# Nanobody mutants against ribosomal protein eL18

The starting design was a 117-residue nanobody modelled against a patch of helices and loops on large ribosomal subunit protein eL18. All structures and binding effects described here were computed, and none was measured.

Target sequence: MAKKIRKTNPVLVQLVRYLKIKSHENNAPIWKDIAERLERPLKNWANVNISRIERYANENEVVIVPGKVLSCGDLSKKITIAAWSFSKKAREKIEKAGGRCISIEQLVEENPEGKNVRIIG

Starting design: QWQLVESGGGLVQAGGSLRLSCTASGFTVSTVPTGWYRQTAGNEREWVAFINPVGVTTYADSVKGRFTISRDNAKNTVYLQMNSLKPEDTAVYYCAAYDRNPTEFSWGQGTPVTVSS

Structure prediction before any mutation:
Amino acid sequence: MAKKIRKTNPVLVQLVRYLKIKSHENNAPIWKDIAERLERPLKNWANVNISRIERYANENEVVIVPGKVLSCGDLSKKITIAAWSFSKKAREKIEKAGGRCISIEQLVEENPEGKNVRIIG
Amino acid sequence: QWQLVESGGGLVQAGGSLRLSCTASGFTVSTVPTGWYRQTAGNEREWVAFINPVGVTTYADSVKGRFTISRDNAKNTVYLQMNSLKPEDTAVYYCAAYDRNPTEFSWGQGTPVTVSS
Repeated sequence: MAKKIRKTNPVLVQLVRYLKIKSHENNAPIWKDIAERLERPLKNWANVNISRIERYANENEVVIVPGKVLSCGDLSKKITIAAWSFSKKAREKIEKAGGRCISIEQLVEENPEGKNVRIIG
Repeated sequence: QWQLVESGGGLVQAGGSLRLSCTASGFTVSTVPTGWYRQTAGNEREWVAFINPVGVTTYADSVKGRFTISRDNAKNTVYLQMNSLKPEDTAVYYCAAYDRNPTEFSWGQGTPVTVSS
């Protein structure tokens, strides 16, 4: 049973609301999908290592992780990755490969219709 | 090390206005959600307002329409413009920045606001 949160993280609440609004405004179901994944308890969020991103994503793709990006593995591909959070080492590896680590909100602002965004996690 | 310094608190009559400032150091204020909580004696800190990296603002229901959060990236500063103040707005106001790794808030020292009737 999902735990009822009397103390709601306003950062998470804001992000979820923003995603649902942007999904509707831009006819972009991907943002609603991400919002619903983020409404799950934290223990059910994605935890995605660099190795999994290297395996599934292509050079120059845009990836969204509805959760945390972890640092295991190596990344040789230039990829833009949006996530809830990045470990320090994961951010370093992504940037060293020429990619970008951005917030989910930033991805929505850059690509409101959510075209050509791969969900990993 | 993230540091947040609040200013602008004080005593104001009901119906009046105050503008709070929060200057950040150790990080760039536009890279993380930043905002305000408030606290009365014996109670938990209550969320008031946040502004996210892309400039989207969110407010607690109790302050919507009266308070406005904004950000000046050149000064690395977040503001809370508080209008139409009520005695129930009396609290210590804390600037907060949300560091998603580790997942926790960084807090300022607080600036007291007293609204007299």

Numbering is sequential along each chain and follows no antibody scheme. The binder's Pro33, Trp47, Phe50 and Tyr98 gathered around target Pro10 and Val11, while CDR2 ran along target Gln14 and Tyr18 toward Glu105 and Glu109. In CDR3, Tyr98 also rested on target Trp84, and Arg100 made a hydrogen bond to that residue's backbone and a salt bridge with target Glu105.

Each mutant added one change to the best design so far and was compared with that design.

## T103D

The predicted effect of T103D was an improvement. In CDR3, Thr103 had only grazed target Lys68. The aspartate formed a salt bridge with that lysine and a hydrogen bond to target Trp84, so its carboxylate probably supplied a partner for the positive charge. The pose also shifted, bringing binder Tyr37 and Phe105 onto target Pro10 and binder Lys64 near the similarly charged target Arg17. The change was carried forward.

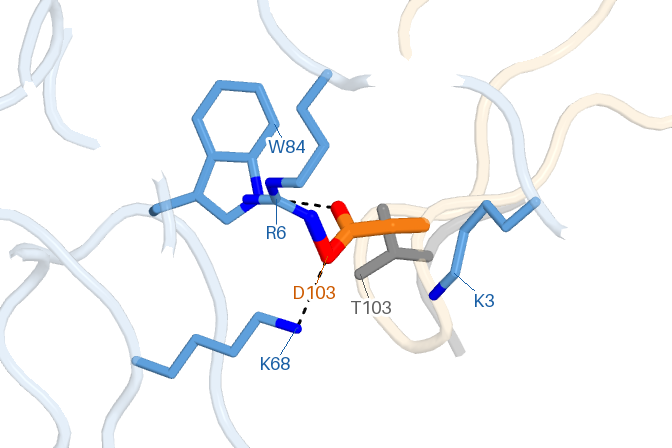
T103D, with the old side chain in gray, the new one in orange and target Lys3, Arg6, Lys68 and Trp84 in blue. Dashes in these pictures mark polar contacts in a single prediction; the discussion ignores those that don't recur across predictions.

## V54Y

The binder bearing V54Y was predicted to engage the target about as tightly as the best design so far. Val54 in CDR2 had lain against target Gln106, whereas the tyrosine lay against Glu105 and Glu109. Binder Val56 gained a backbone hydrogen bond to target Gln14, but binder Tyr98 lost its hold on target Asn9. Gains and losses may have cancelled, and valine stayed.

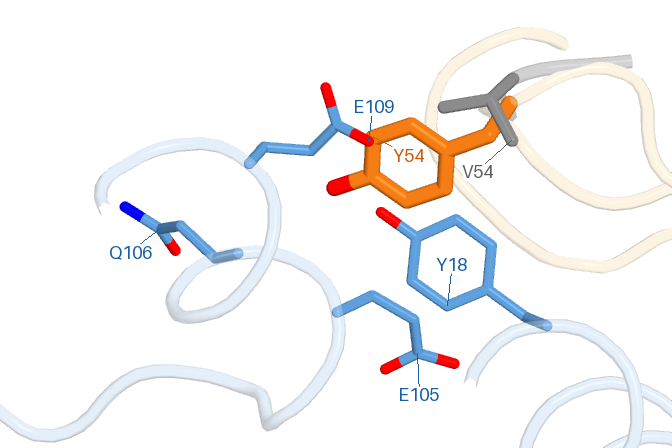
V54Y near target Tyr18, Glu105, Gln106 and Glu109, with the old binder laid onto the new pose.

## P33L

The computed affinity of the P33L mutant came out behind that of the best design so far. Both proline and leucine at this CDR1 position touched target Val11. Although binder Phe50 gained contact with target Gln14, framework residues Tyr37 and Trp47 left target Pro10, suggesting that the longer side chain propped the surfaces apart. Proline was retained.

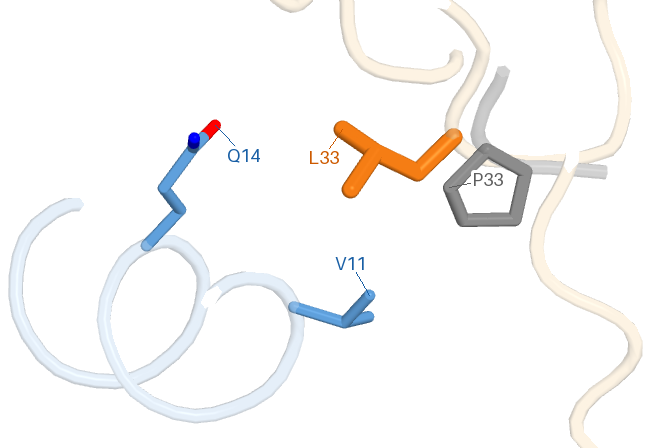
P33L beside target Val11 and Gln14.

## F50P

F50P, within CDR2, had a roughly neutral influence on modelled binding. The phenylalanine had rested on target Pro10, while the proline met target Gln14 through packing and a backbone hydrogen bond. Binder Val56 and Thr58 also gained hydrogen bonds to Gln14, which may have made up for the missing ring. The change was not kept.

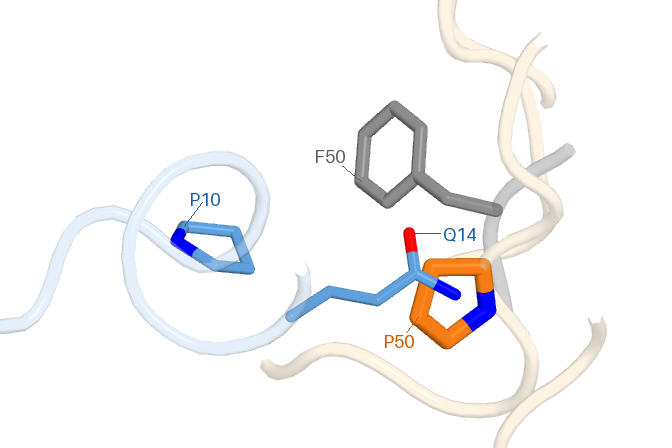
F50P with target Pro10 and Gln14.

## N101M

Given N101M, the mutant was expected to fall short of the best design so far in binding. Asn101 in CDR3 had skimmed target Phe86, Ser87 and Lys88, and methionine settled against Phe86 and Arg91. CDR2 gained hydrogen bonds to target Gln14, while binder Tyr37 lost target Pro10. These mixed shifts did not clearly explain the result, and the change was dropped.

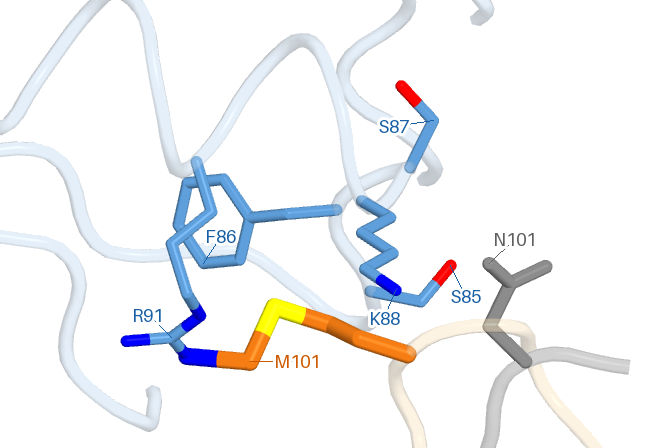
N101M near target Ser85, Phe86, Ser87, Lys88 and Arg91.

## T58L

For T58L, the prediction was an improvement. Thr58 in CDR2 had touched only target Gln14, but leucine also reached Pro10 and Val13, a nonpolar patch that plausibly suited it. Binder Asn52 gained packing on Gln14, and binder Val56 a backbone hydrogen bond to it, so the benefit may have come partly from how the whole loop sat. Leu58 was carried forward with Asp103.

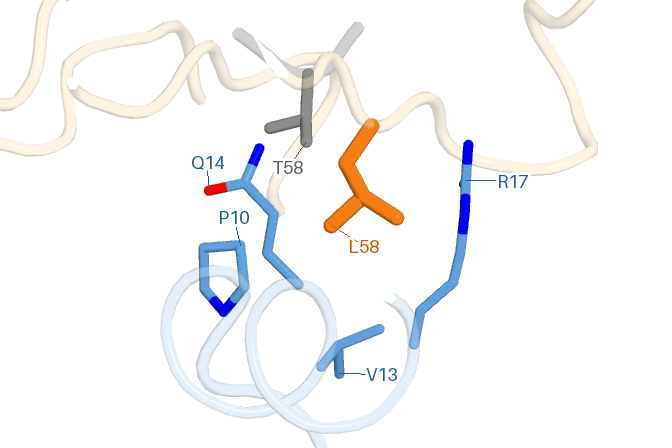
T58L against target Pro10, Val13, Gln14 and Arg17.

## D103Q

In the model, the binder bearing D103Q probably engaged the target less tightly than the best design so far. The salt bridge to target Lys68 and the hydrogen bond to Trp84 disappeared, leaving glutamine only brushing target Trp84 and Ser85. Like the earlier threonine, it was polar but uncharged, which suggested that the negative charge mattered. Aspartate stayed.

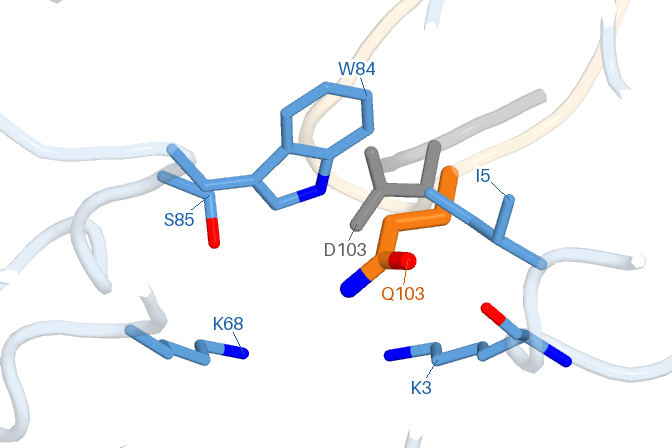
D103Q with target Lys3, Ile5, Lys68, Trp84 and Ser85.

## L58A

The predicted affinity of the L58A mutant came out about even with that of the best design so far. Alanine kept contact with target Gln14 but gave up Pro10 and Val13, while binder Phe50 picked up target Val11. The contacts did not explain why this cost so little, and the result cautioned against crediting leucine's advantage over threonine to extra packing alone. Leucine was retained.

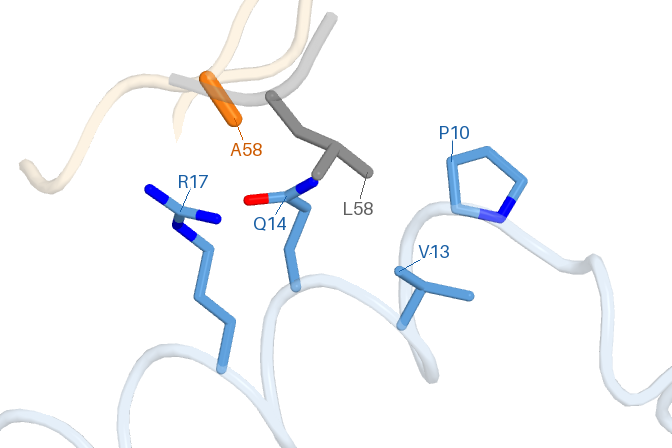
L58A facing target Pro10, Val13, Gln14 and Arg17.

## T57P

Within CDR2, T57P had little influence on computed binding. Threonine and proline alike made only glancing contact with target Gln14, so this side chain seemed to contribute little. Binder Pro53 gained contact with target Glu105, and binder Phe50 lost its backbone hydrogen bond to Gln14. The change was set aside.

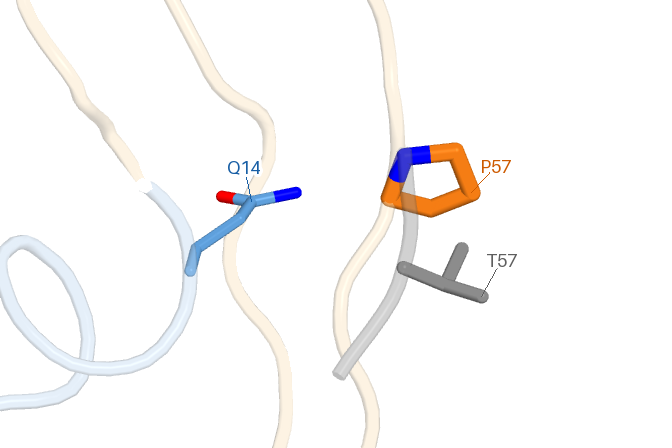
T57P near target Gln14.

## F105Q

With F105Q, binding was expected to fall far short of the best design so far. Phe105 in CDR3 had covered target Pro10 and Val11, whereas glutamine found no lasting contact. Binder Phe50 and Val56 also lost their backbone hydrogen bonds to target Gln14, and binder Leu58 came off Pro10. A flexible polar amide apparently could not replace the ring on this hydrophobic patch. Phenylalanine stayed.

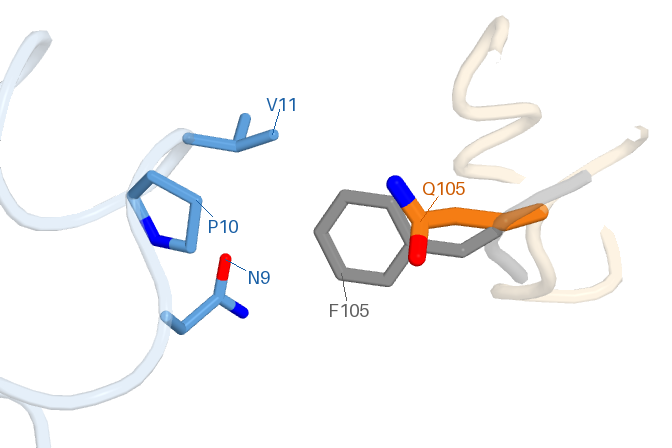
F105Q beside target Asn9, Pro10 and Val11.

## F50Y

The computed result for F50Y was a setback. Binder Phe50 had packed against target Pro10 and made a backbone hydrogen bond to Gln14, but tyrosine instead leaned on Val11 and Gln14. Binder Leu58 lost target Pro10 and Val13 as well. Since proline had been tolerated here in an earlier design, the likelier problem was fitting the added hydroxyl, more than any strict need for phenylalanine. The change was dropped.

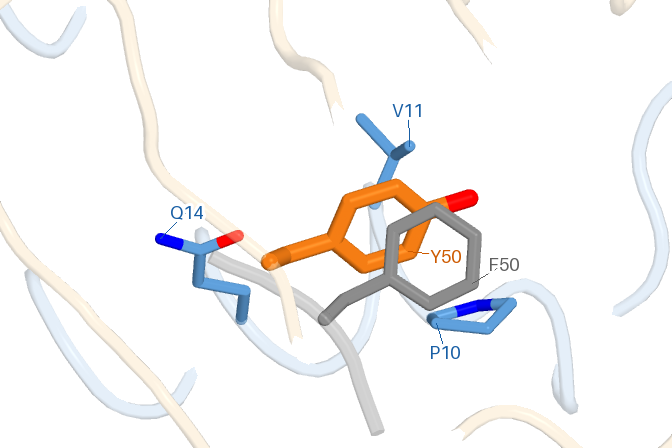
F50Y with target Pro10, Val11 and Gln14.

## L58R

The binder bearing L58R was predicted to engage the target far less tightly than the best design so far. Arginine kept target Gln14, lost Pro10 and Val13, and brought a positive charge close to target Arg17. The backbone hydrogen bonds from CDR2 to Gln14 also disappeared, consistent with repulsion unsettling the loop. Leucine stayed.

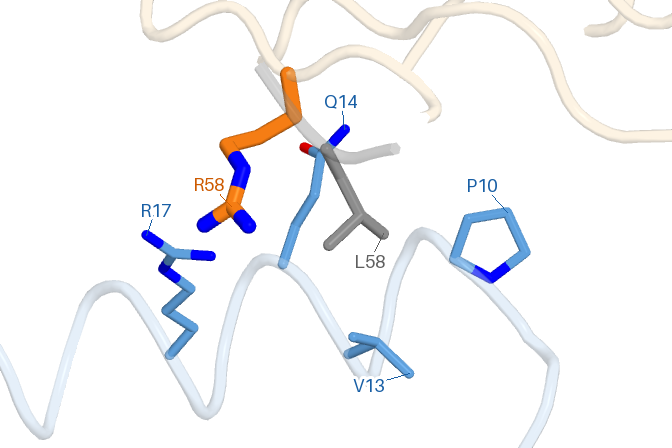
L58R near target Pro10, Val13, Gln14 and Arg17.

## T57Y

Set against the best design so far, the modelled affinity of the T57Y mutant came out about level. Despite its size, tyrosine scarcely reached target Gln14, just like threonine. Together with the proline mutant, this suggested that binder position 57 lay outside the working interface. Threonine was retained.

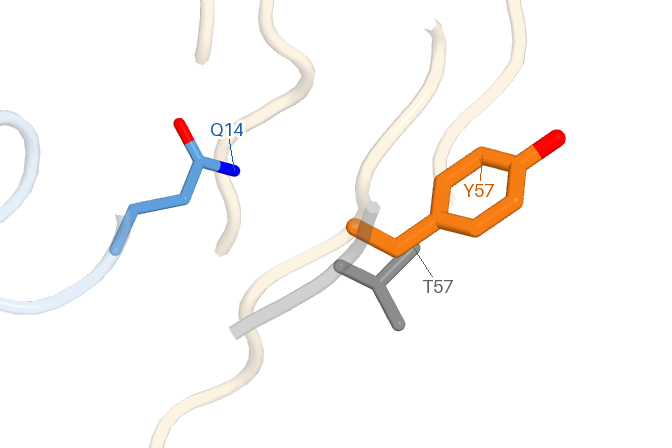
T57Y beside target Gln14.

## V56F

V56F, within CDR2, strongly favored predicted binding. Valine had touched target Tyr18 and made a backbone hydrogen bond to Gln14. Phenylalanine preserved that bond and spread across target Gln14, Arg17, Tyr18 and Ile21, which lie along one face of a helix. The broad ring probably covered surface that valine was too short to reach. Binder Leu58 also gained target Arg17, and binder Asp103 gained target Ile5. Phe56 was carried forward with Leu58 and Asp103.

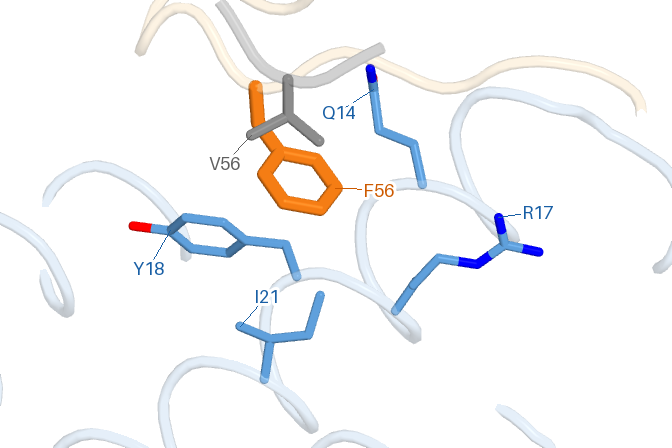
V56F against target Gln14, Arg17, Tyr18 and Ile21.

## Y98S

Given Y98S, the mutant was expected to bind less well than the best design so far. Tyr98 in CDR3 had hydrogen-bonded to target Asn9 and packed against Val11 and Trp84. Serine hardly reached Val11, and binder Trp47 lost its hydrogen bond to the backbone of target Thr8. A hydroxyl seemed of little use without the ring to position it. Tyrosine stayed.

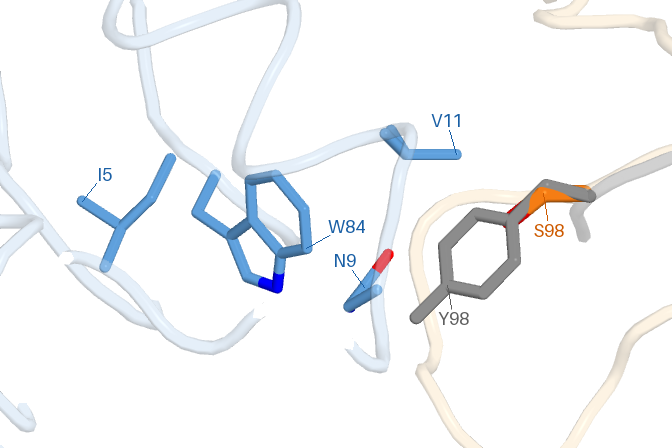
Y98S with target Ile5, Asn9, Val11 and Trp84.

## V54K

The prediction for V54K was a large setback. Binder Val54 had nestled against target Tyr18, Glu105 and Glu109. Lysine formed a salt bridge with Glu109 but left the other two, and binder Phe56 lost its packing on target Gln14 and Arg17. Tyrosine had been tolerated before Phe56 was present, so size alone was a doubtful explanation. The charged side chain may have disturbed packing worth more than its salt bridge. Valine was retained.

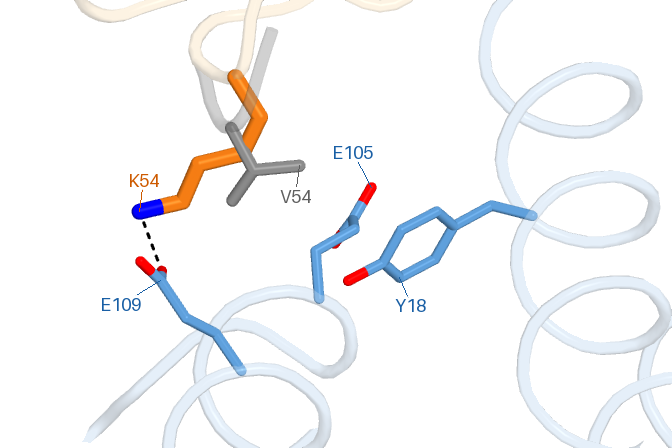
V54K near target Tyr18, Glu105 and Glu109.

## I51L

The binder bearing I51L was computed to hold the target about as tightly as the best design so far. Either side chain at this CDR2 position made only marginal contact with target Gln14, and the swap preserved size and hydrophobicity. A new hydrogen bond from binder Asn101 to the backbone of target Phe86 brought no evident benefit. The change was not kept.

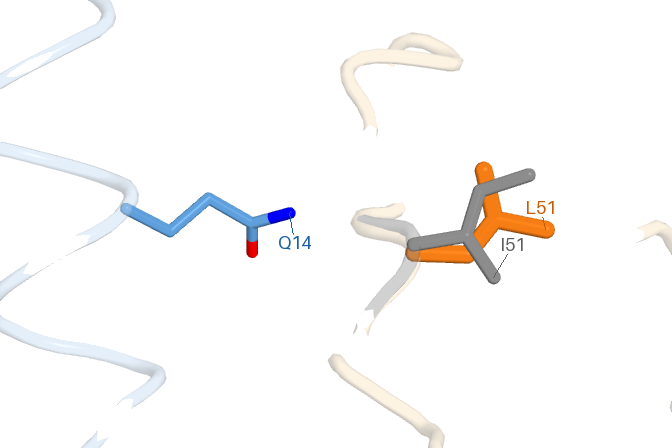
I51L with target Gln14.

## Y98V

The predicted affinity of the Y98V mutant came out far behind that of the best design so far. Valine still touched target Val11 but lost Asn9 and Trp84, again suggesting a need for tyrosine's reach. Binder Arg100 also lost its hydrogen bond to the Trp84 backbone, which may be why the penalty exceeded that of serine. Tyrosine stayed.

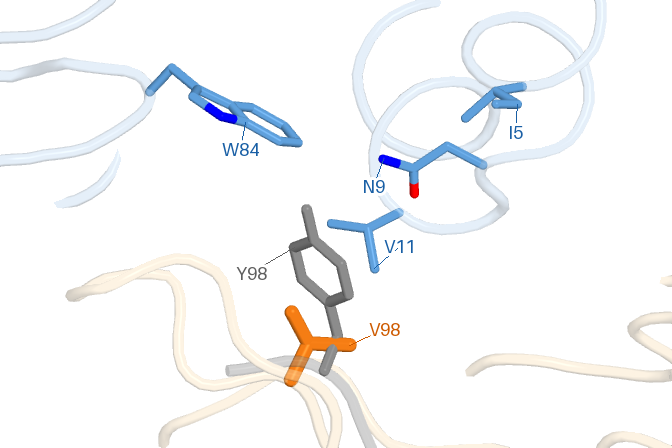
Y98V beside target Ile5, Asn9, Val11 and Trp84.

## L58F

Within CDR2, L58F disfavored modelled binding. Leucine had contacted target Pro10, Val13, Gln14 and Arg17, whereas phenylalanine met only Gln14. Binder Phe50 lost its hold on Pro10 and Gln14, and binder Trp47 lost its hydrogen bond to target Thr8. With alanine tolerated earlier, the rigid ring was probably too bulky for this site. The change was dropped.

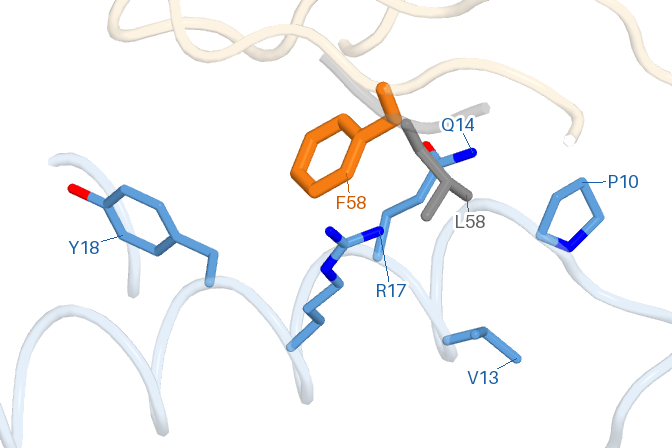
L58F facing target Pro10, Val13, Gln14, Arg17 and Tyr18.

## The design with V56F, T58L and T103D

The best design overall combined V56F, T58L and T103D. It was predicted to bind far better than the starting design, and its interface was modelled with confidence.

Final design: QWQLVESGGGLVQAGGSLRLSCTASGFTVSTVPTGWYRQTAGNEREWVAFINPVGFTLYADSVKGRFTISRDNAKNTVYLQMNSLKPEDTAVYYCAAYDRNPDEFSWGQGTPVTVSS

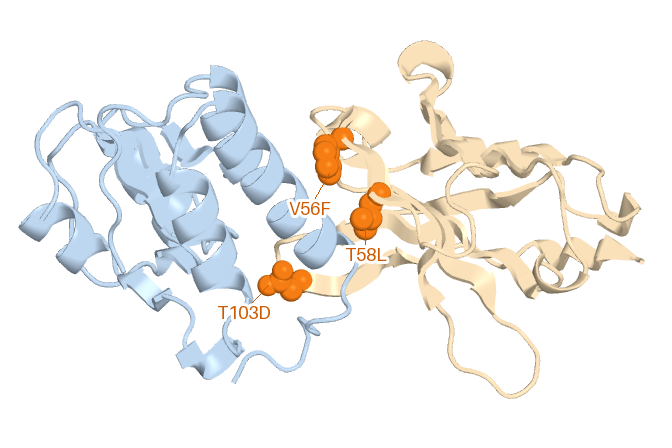
The final complex, with the target in pale blue, the binder in pale orange and the side chains changed by V56F, T58L and T103D as orange spheres.

## What this target wants from a binder

The predictions favored hydrophobic cover over target Pro10 and Val11, supplied by binder Pro33, Tyr37, Trp47, Phe50, Tyr98 and Phe105. Phenylalanine suited position 105, and tyrosine at 98 had the length to link target Asn9, Val11 and Trp84. Farther along the target helix, they favored an aromatic ring at binder position 56 and a modest nonpolar side chain at 58, where leucine and alanine fared alike. An uncharged residue suited 54, and aspartate at 103 complemented target Lys68. Binder positions 51 and 57 were indifferent to the changes tried.

The predictions argued against positive charge at binder positions 54 and 58, even where a salt bridge formed. They also disfavored added bulk in the form of leucine at 33, tyrosine at 50 or phenylalanine at 58, as well as methionine at 101, small residues at 98, glutamine at 105 and probably the loss of charge at 103. Many of these changes also cost contacts made by other binder residues, so a new side chain was best judged by its effect on the whole interface.